Substitutions in a minibinder against a RiboL-PSP-HEPN domain protein

The surface covered by the binder is mostly helical, with a strip of aliphatic and aromatic side chains bordered by polar and charged ones. It belongs to a RiboL-PSP-HEPN domain-containing protein from Bacteroidota, and the sequence used may be just one domain.

Target: MSDIIDRIYTNNSDLIKYLDDAKEPSYRIEAELNFKKGLLLSIASLFENKITILLTNFITKKTNSNDLVISFFNNKAIKRQYHTLFSWDSANANSFFGLFGNNFKNKMKERVRTEEKLDRAIKSFLELGNLRNQLVHKNFAEFSIDKTAKEIYDKFYEAKYFISELRSELENG

The binder has 66 residues, forming two helices joined by an acidic loop.

Starting binder: MRKIFEIARETFRLILQLFRNGPDDGGDDDPDVIEEAVKEYREFTRIVAIIERREERKDRRRRRRR

All structures here are computed, and every change in binding is a model's estimate, not a measurement. Each design is made from, and compared with, the best so far, called the incumbent.

We begin with E36Q+Y41F in the binder's second helix, where Glu36 rests on target Phe140, and Tyr41 touches target Gly38 and hydrogen-bonds to the backbone of target Asn34. The pair is predicted to be tolerated, without gain, so the starting binder stays. Gln36 and Phe41 keep the same neighbours, suggesting that neither the charge nor the hydroxyl is essential.

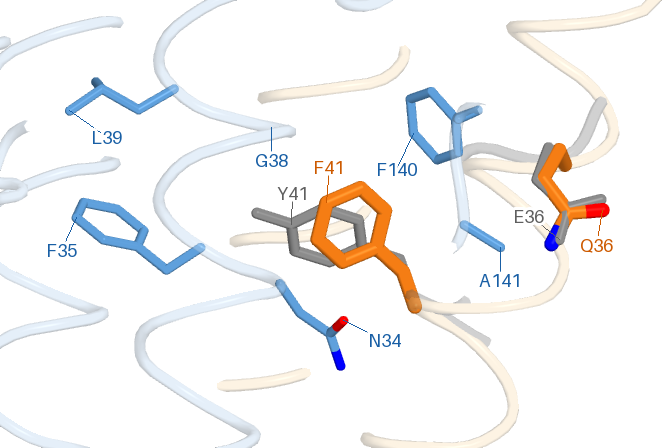
Y41F and E36Q near target Asn34, Gly38 and Phe140, with old side chains gray, new ones orange and target residues blue. Here and below, any dashes link polar atoms that lie close in one sampled model; some don't hold up in repeat predictions, and the text doesn't count them.

E36Q+A37M changes adjacent binder residues that both lie against target Phe140. This is expected to enhance affinity, and it becomes the incumbent. Both keep that contact, and binder Pro23 now reaches target Thr52. Methionine may cover the aromatic ring better than alanine, though it is not tested alone.

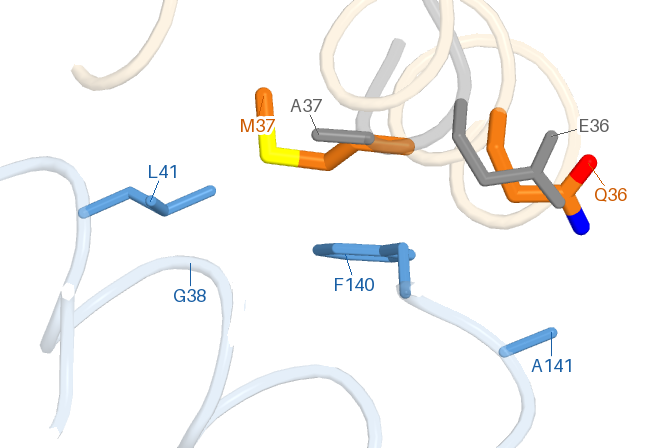
A37M and E36Q beside target Gly38, Leu41 and Phe140.

In E40D+F44Y+E52S, binder Glu40 starts against target Phe140, Phe44 among target Leu15, Tyr27, Glu30 and Ala31, and Glu52 against target Tyr18. The prediction is severely damaging, and the binder cannot be placed reliably. A hydroxyl in the largely nonpolar site around Phe44 is one suspect, but either shortened side chain could contribute.

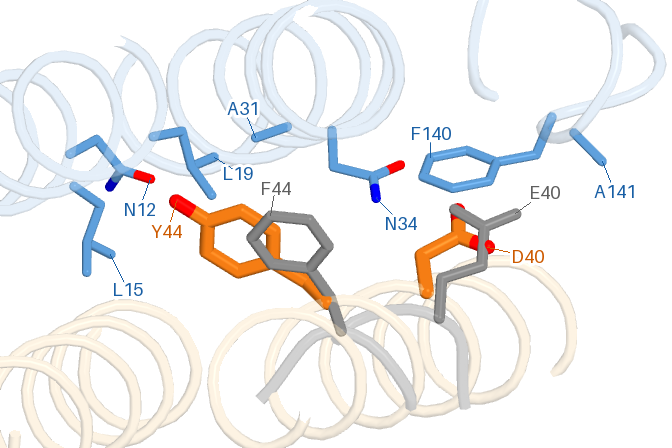
F44Y and E40D with target Leu15, Leu19, Ala31 and Phe140.

Next is N21A+Y41F. Binder Asn21 grazes target Asn49, while Tyr41 has no consistent partner in this incumbent. Expected affinity is essentially unchanged, and the incumbent stays. Ala21 makes a backbone hydrogen bond to target Asn49, which needs no particular side chain, and Phe41 meets target Gly38.

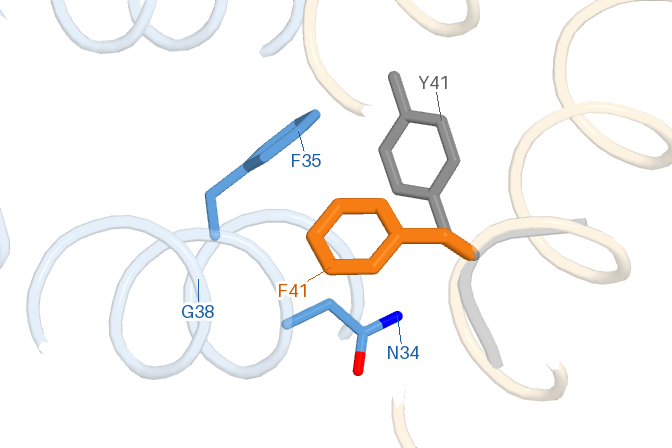
Y41F near target Asn34, Phe35 and Gly38.

I4V+L18R+Q36E alters binder Ile4, on target Leu15 and Tyr18; Leu18, on target Ile4 and Ser42; and Gln36, on target Phe140. It is expected to reduce affinity sharply, and no dependable complex emerges. Glu36 was present in the starting binder, so suspicion falls more on the others, especially a charged arginine in place of an interface leucine.

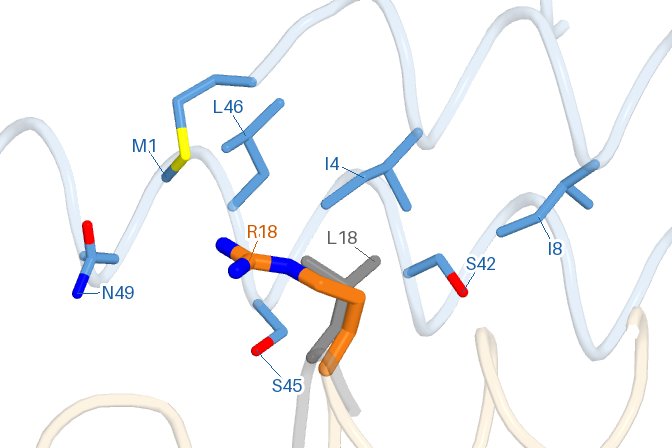
L18R among target Ile4, Ile8, Ser42 and Leu46.

With G27A+E40A+E43R, only binder Glu40 has an established contact to lose, at target Phe140; loop Gly27 and helical Glu43 have none. The combination is predicted to be advantageous and is carried forward. Arg43 forms a salt bridge with target Glu30, Ala40 skims target Asn34, and Ala27 remains unengaged. Binder Tyr41 and Phe44 also gain target Phe35 and Leu19, respectively. The charge pairing is an attractive explanation, although it is not isolated.

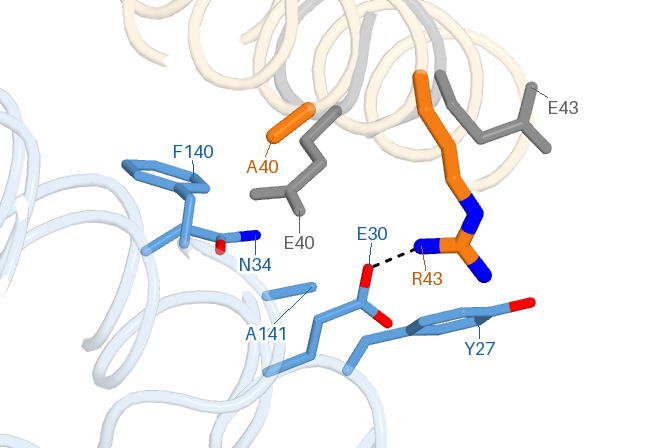
E40A and E43R with target Glu30, Asn34 and Phe140.

I4H+V33T puts more polar residues at binder Ile4, which meets target Leu15 and Tyr18, and Val33, which meets target Leu41, Val136 and Phe140. Both together are predicted to be tolerated, leaving the incumbent in place. His4 keeps its partners, whereas Thr33 retains only Leu41. Binder Asp30 moves against target Val136, perhaps compensating.

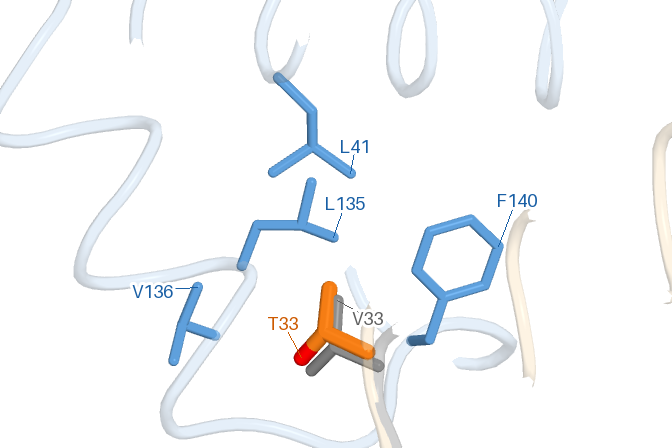
V33T beside target Leu41, Val136 and Phe140.

N21R+Q36R+R43F replaces binder Asn21, glancing off target Asn49; Gln36, on target Phe140; and Arg43, paired with target Glu30. A large reduction in affinity is expected. The new arginines keep the old neighbours, but Phe43 finds no regular partner, and binder Ile15, Tyr41 and Phe44 each give up a contact. Losing the salt bridge plausibly accounts for part of this.

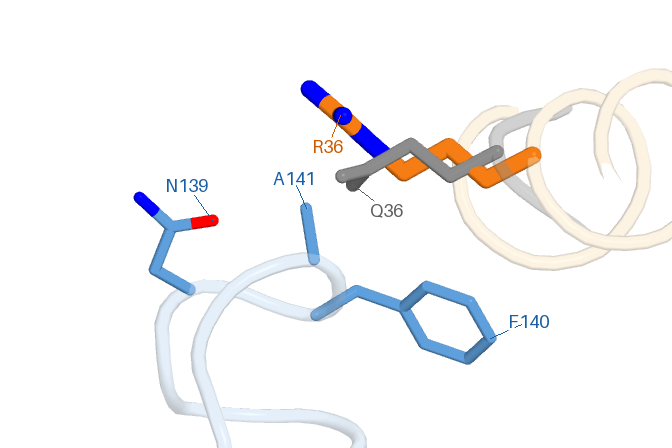
Q36R near target Asn139, Phe140 and Ala141.

R43A+F44Y takes on binder Arg43, bridged to target Glu30, and Phe44, nestled among target Leu15, Leu19, Ala31 and Phe35. This is predicted to be highly damaging, with the binder's position left uncertain. Tyr44 has now appeared in two such designs, consistent with a site that disfavors a hydroxyl, but here the salt bridge is removed too.

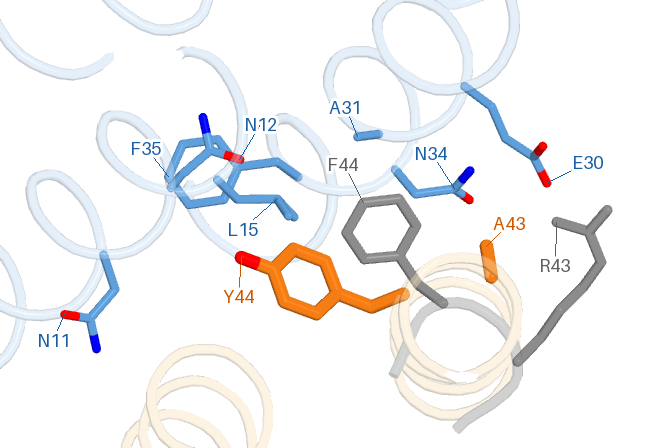
F44Y and R43A with target Leu15, Glu30, Ala31 and Phe35.

D25N+D28N+D30E reworks the binder's loop. Asp25 hydrogen-bonds to target His83 but sits near the like charge of target Glu48; Asp28 brushes target His83, and Asp30 target Val136. The set is predicted to be neutral and is not kept. Asn25 is only marginally in contact with Glu48, Asn28 is free, and binder Glu30 leans on Val136. Relief of repulsion may offset the lost hydrogen bond.

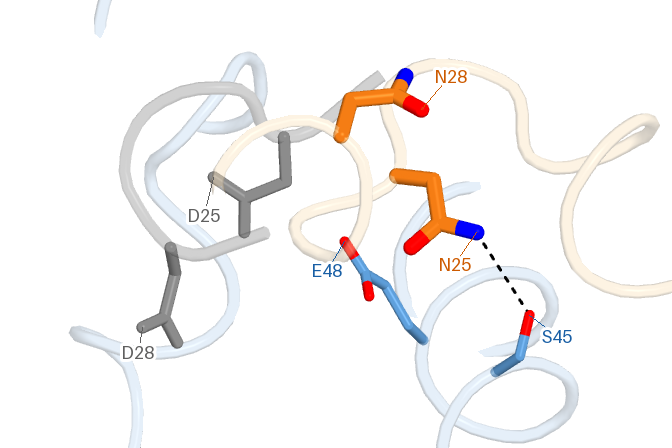
D25N and D28N near target Ser45 and Glu48, with the old binder superimposed on the new pose.

In L14Y+Q36P, binder Leu14 fits against target Ile4, Arg7 and Ile8, and Gln36 against target Phe140. Affinity is expected to fall steeply, and no trustworthy arrangement is found. Tyrosine may be too large for the leucine's place, while proline could disrupt the second helix; either might suffice.

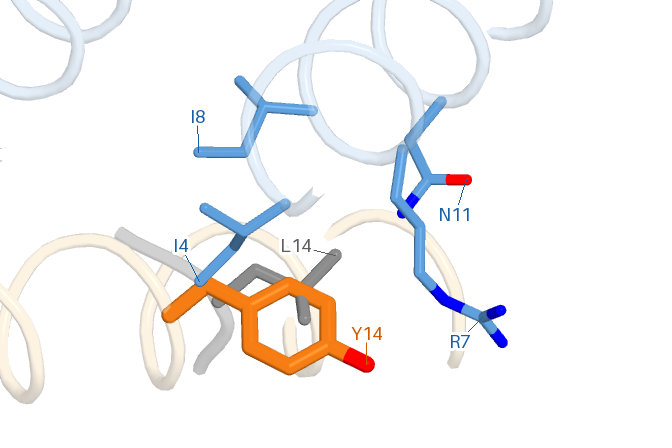
L14Y against target Ile4, Arg7, Ile8 and Asn11.

L18V stands alone. Binder Leu18 contacts target Ile4 and Ser42, with a backbone hydrogen bond to target Ser45. The substitution is expected to reduce affinity. Val18 preserves all these interactions and also touches Ser45, so the contacts offer little explanation. A shorter, beta-branched side chain may fill the space less well and suit the helix less.

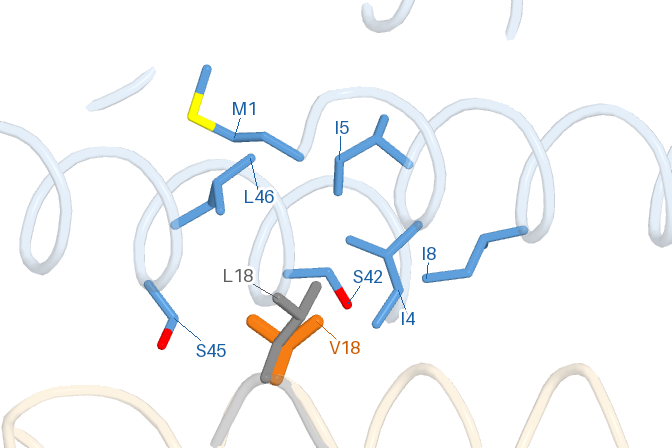
L18V among target Ile4, Ile8, Ser42 and Ser45.

E55K reverses the charge of binder Glu55, which lies against target Ala22 far along the second helix. The change is predicted to be advantageous, giving a new incumbent. Lys55 makes only fleeting contact with target Tyr18, and binder Met37 gains target Leu41. No new salt bridge explains it, though lysine might be more comfortable in the general vicinity of target Glu24.

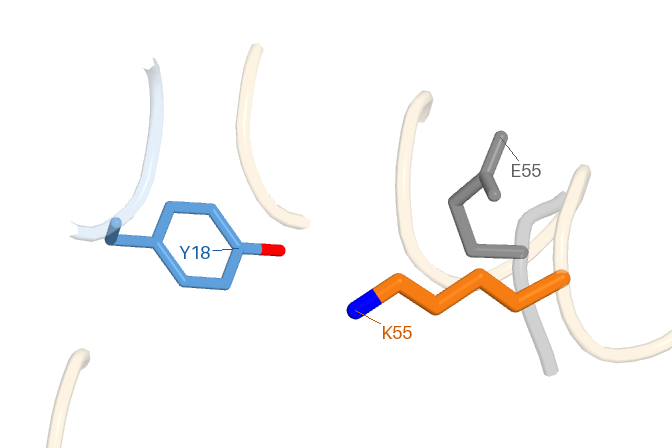
E55K near target Tyr18, with the old binder overlaid on the new pose.

T11L concerns binder Thr11, which touches target Ile8 and Asn11 and hydrogen-bonds to the latter. On its own it is predicted to be strongly damaging. Leu11 keeps both neighbours and reaches target Asn12, but the hydrogen bond disappears, as does the one from binder Glu10 to target Asn11. A bulkier, nonpolar residue probably leaves that amide unsatisfied.

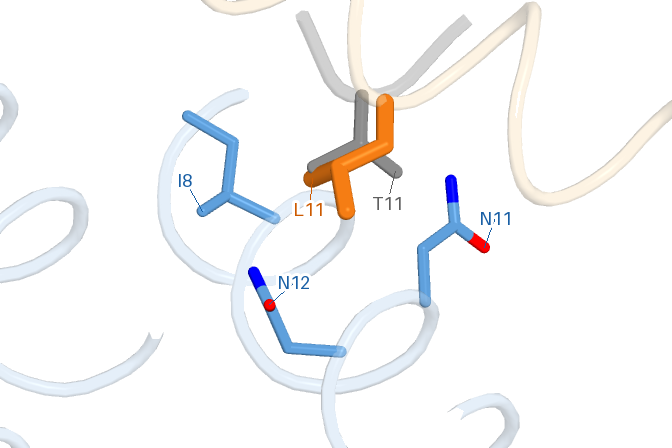
T11L beside target Ile8, Asn11 and Asn12.

F19W+G22A sits where the binder's first helix enters the loop. Phe19 contacts target Leu41 and Ser45, while Gly22 just reaches target Asn49. The pair is expected to enhance affinity and takes over as incumbent. Trp19 only brushes target Leu41, Ser45 and Arg132, whereas Ala22 settles against target Ser45 and Glu48. The added methyl may improve the fit or steady the loop, but credit cannot be divided.

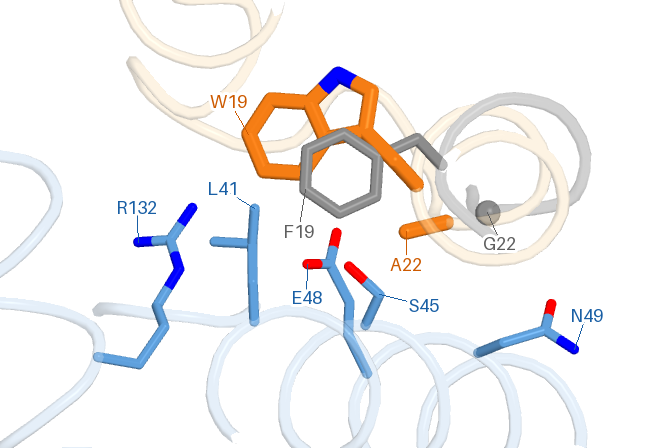
F19W and G22A with target Leu41, Ser45, Glu48 and Arg132.

I15T+N21A+Y41F involves binder Ile15, against target Ile8 and Gly38; Asn21, lightly touching target Asn49; and Tyr41, again without a stable partner. The design is predicted to be tolerated but does not displace the incumbent. Thr15 has looser contact with target Ile8, Gly38 and Ser42, and the other positions behave as before. Binder Thr11 also loses some packing, so this region apparently has some slack.

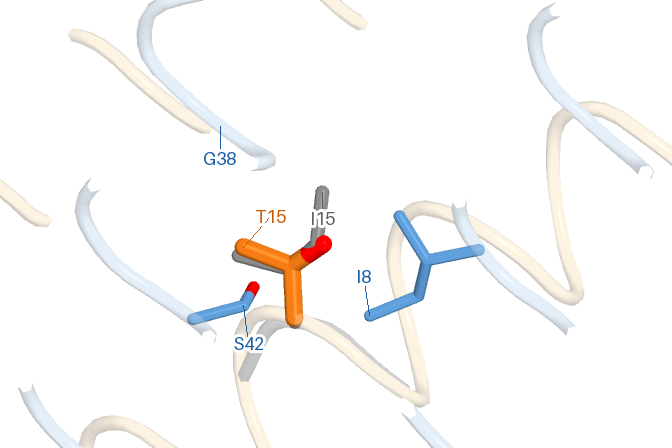
I15T near target Ile8, Gly38 and Ser42.

For N21Y+D28H+I51F, binder Asn21 is at the fringe by target Asn49, Asp28 is unengaged, and Ile51 lies among target Tyr18, Ala22, Glu24 and Tyr27. The predicted effect is very damaging, and the binding mode is unresolved. Crowding at position 51, the most enclosed of these, is plausible but unproven.

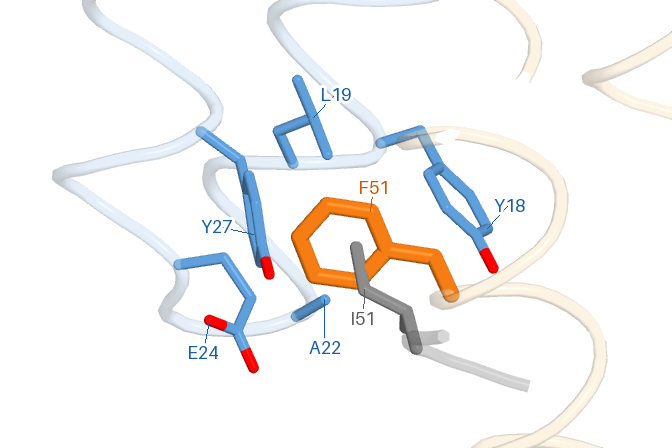
I51F among target Tyr18, Ala22, Glu24 and Tyr27.

I4H+Y41F revisits binder Ile4, on target Leu15 and Tyr18, and the currently unpartnered Tyr41. Together they are expected to reduce affinity. His4 holds the same contacts and Phe41 meets target Asn34 and Gly38, but binder Glu10, Ala40 and Arg43 lose packing while the loop gains interactions. Each substitution appeared earlier in neutral designs, so the cost seems to depend on context.

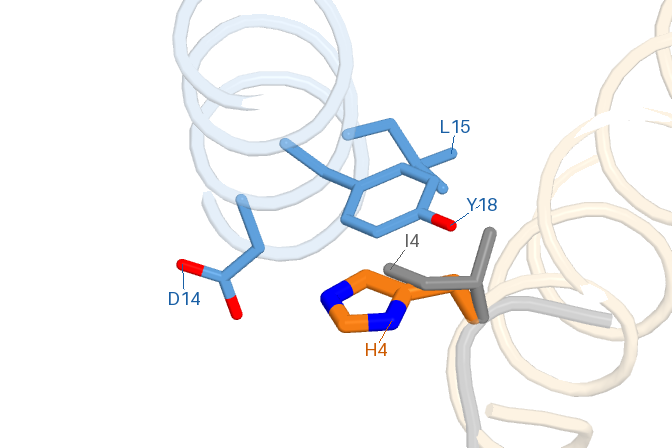
I4H beside target Asp14, Leu15 and Tyr18.

T11L+D32R combines changes at binder Thr11, touching target Ile8 and hydrogen-bonded to target Asn11, and Asp32, at the edge of target Phe140. Expected affinity drops greatly. Arg32 makes no lasting contact; Leu11 reaches target Phe35, but the hydrogen bonds from binder positions 10 and 11 to target Asn11 vanish again. T11L alone behaved similarly, making it the likely cause.

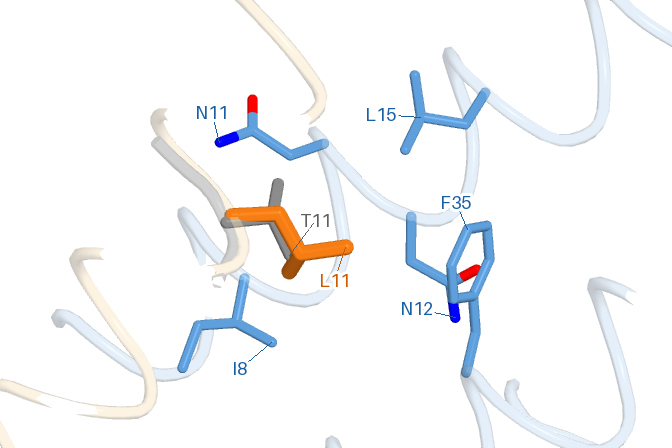
T11L with target Ile8, Asn11, Leu15 and Phe35.

The best design overall carries F19W+G22A+G27A+E36Q+A37M+E40A+E43R+E55K. It is expected to bind far better than the starting binder, and its interface is modelled with confidence.

Final binder: MRKIFEIARETFRLILQLWRNAPDDGADDDPDVIEQMVKAYRRFTRIVAIIERRKERKDRRRRRRR

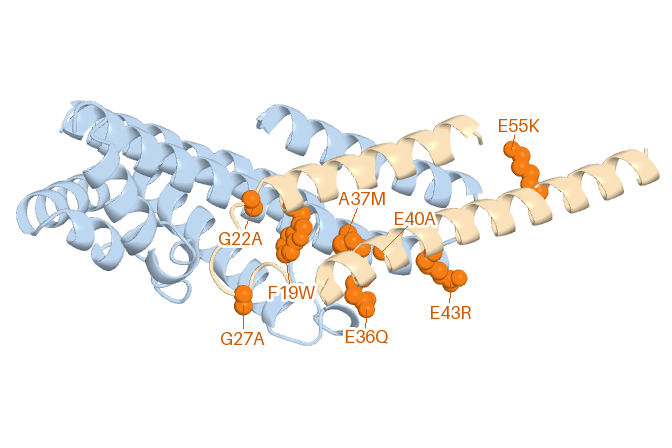
The final complex, with the target pale blue, the binder pale orange and side chains that differ from the start as orange spheres.

Against this target, the predictions favor closely fitted nonpolar side chains with a few well-placed polar ones. In the binder's first helix, that means Leu14 and Leu18 around target Ile4, Ile4 against target Leu15 and Tyr18, and a small hydrogen-bonding Thr11, alongside Glu10, facing target Asn11. In the second helix, binder Val33 and Met37 cover target Leu41 and Phe140, Phe44 occupies the site by target Leu15, Leu19, Ala31 and Phe35, and Ile51 sits between target Tyr18 and Tyr27. Positive charge appears to suit the acidic rim, with binder Arg43 opposite target Glu30, Arg54 opposite target Glu24, and lysine preferred to glutamate at 55. Trp19 and Ala22 are favored as a pair.

The clearest substitutions to avoid, each tested alone, are T11L and L18V. Arginine at binder position 18, larger aromatics at 14, 44 or 51, proline at 36 and removal of Arg43 also merit caution, though they were only tried with other changes. The loop's acidic residues and the Tyr41 hydroxyl are generally predicted to matter less.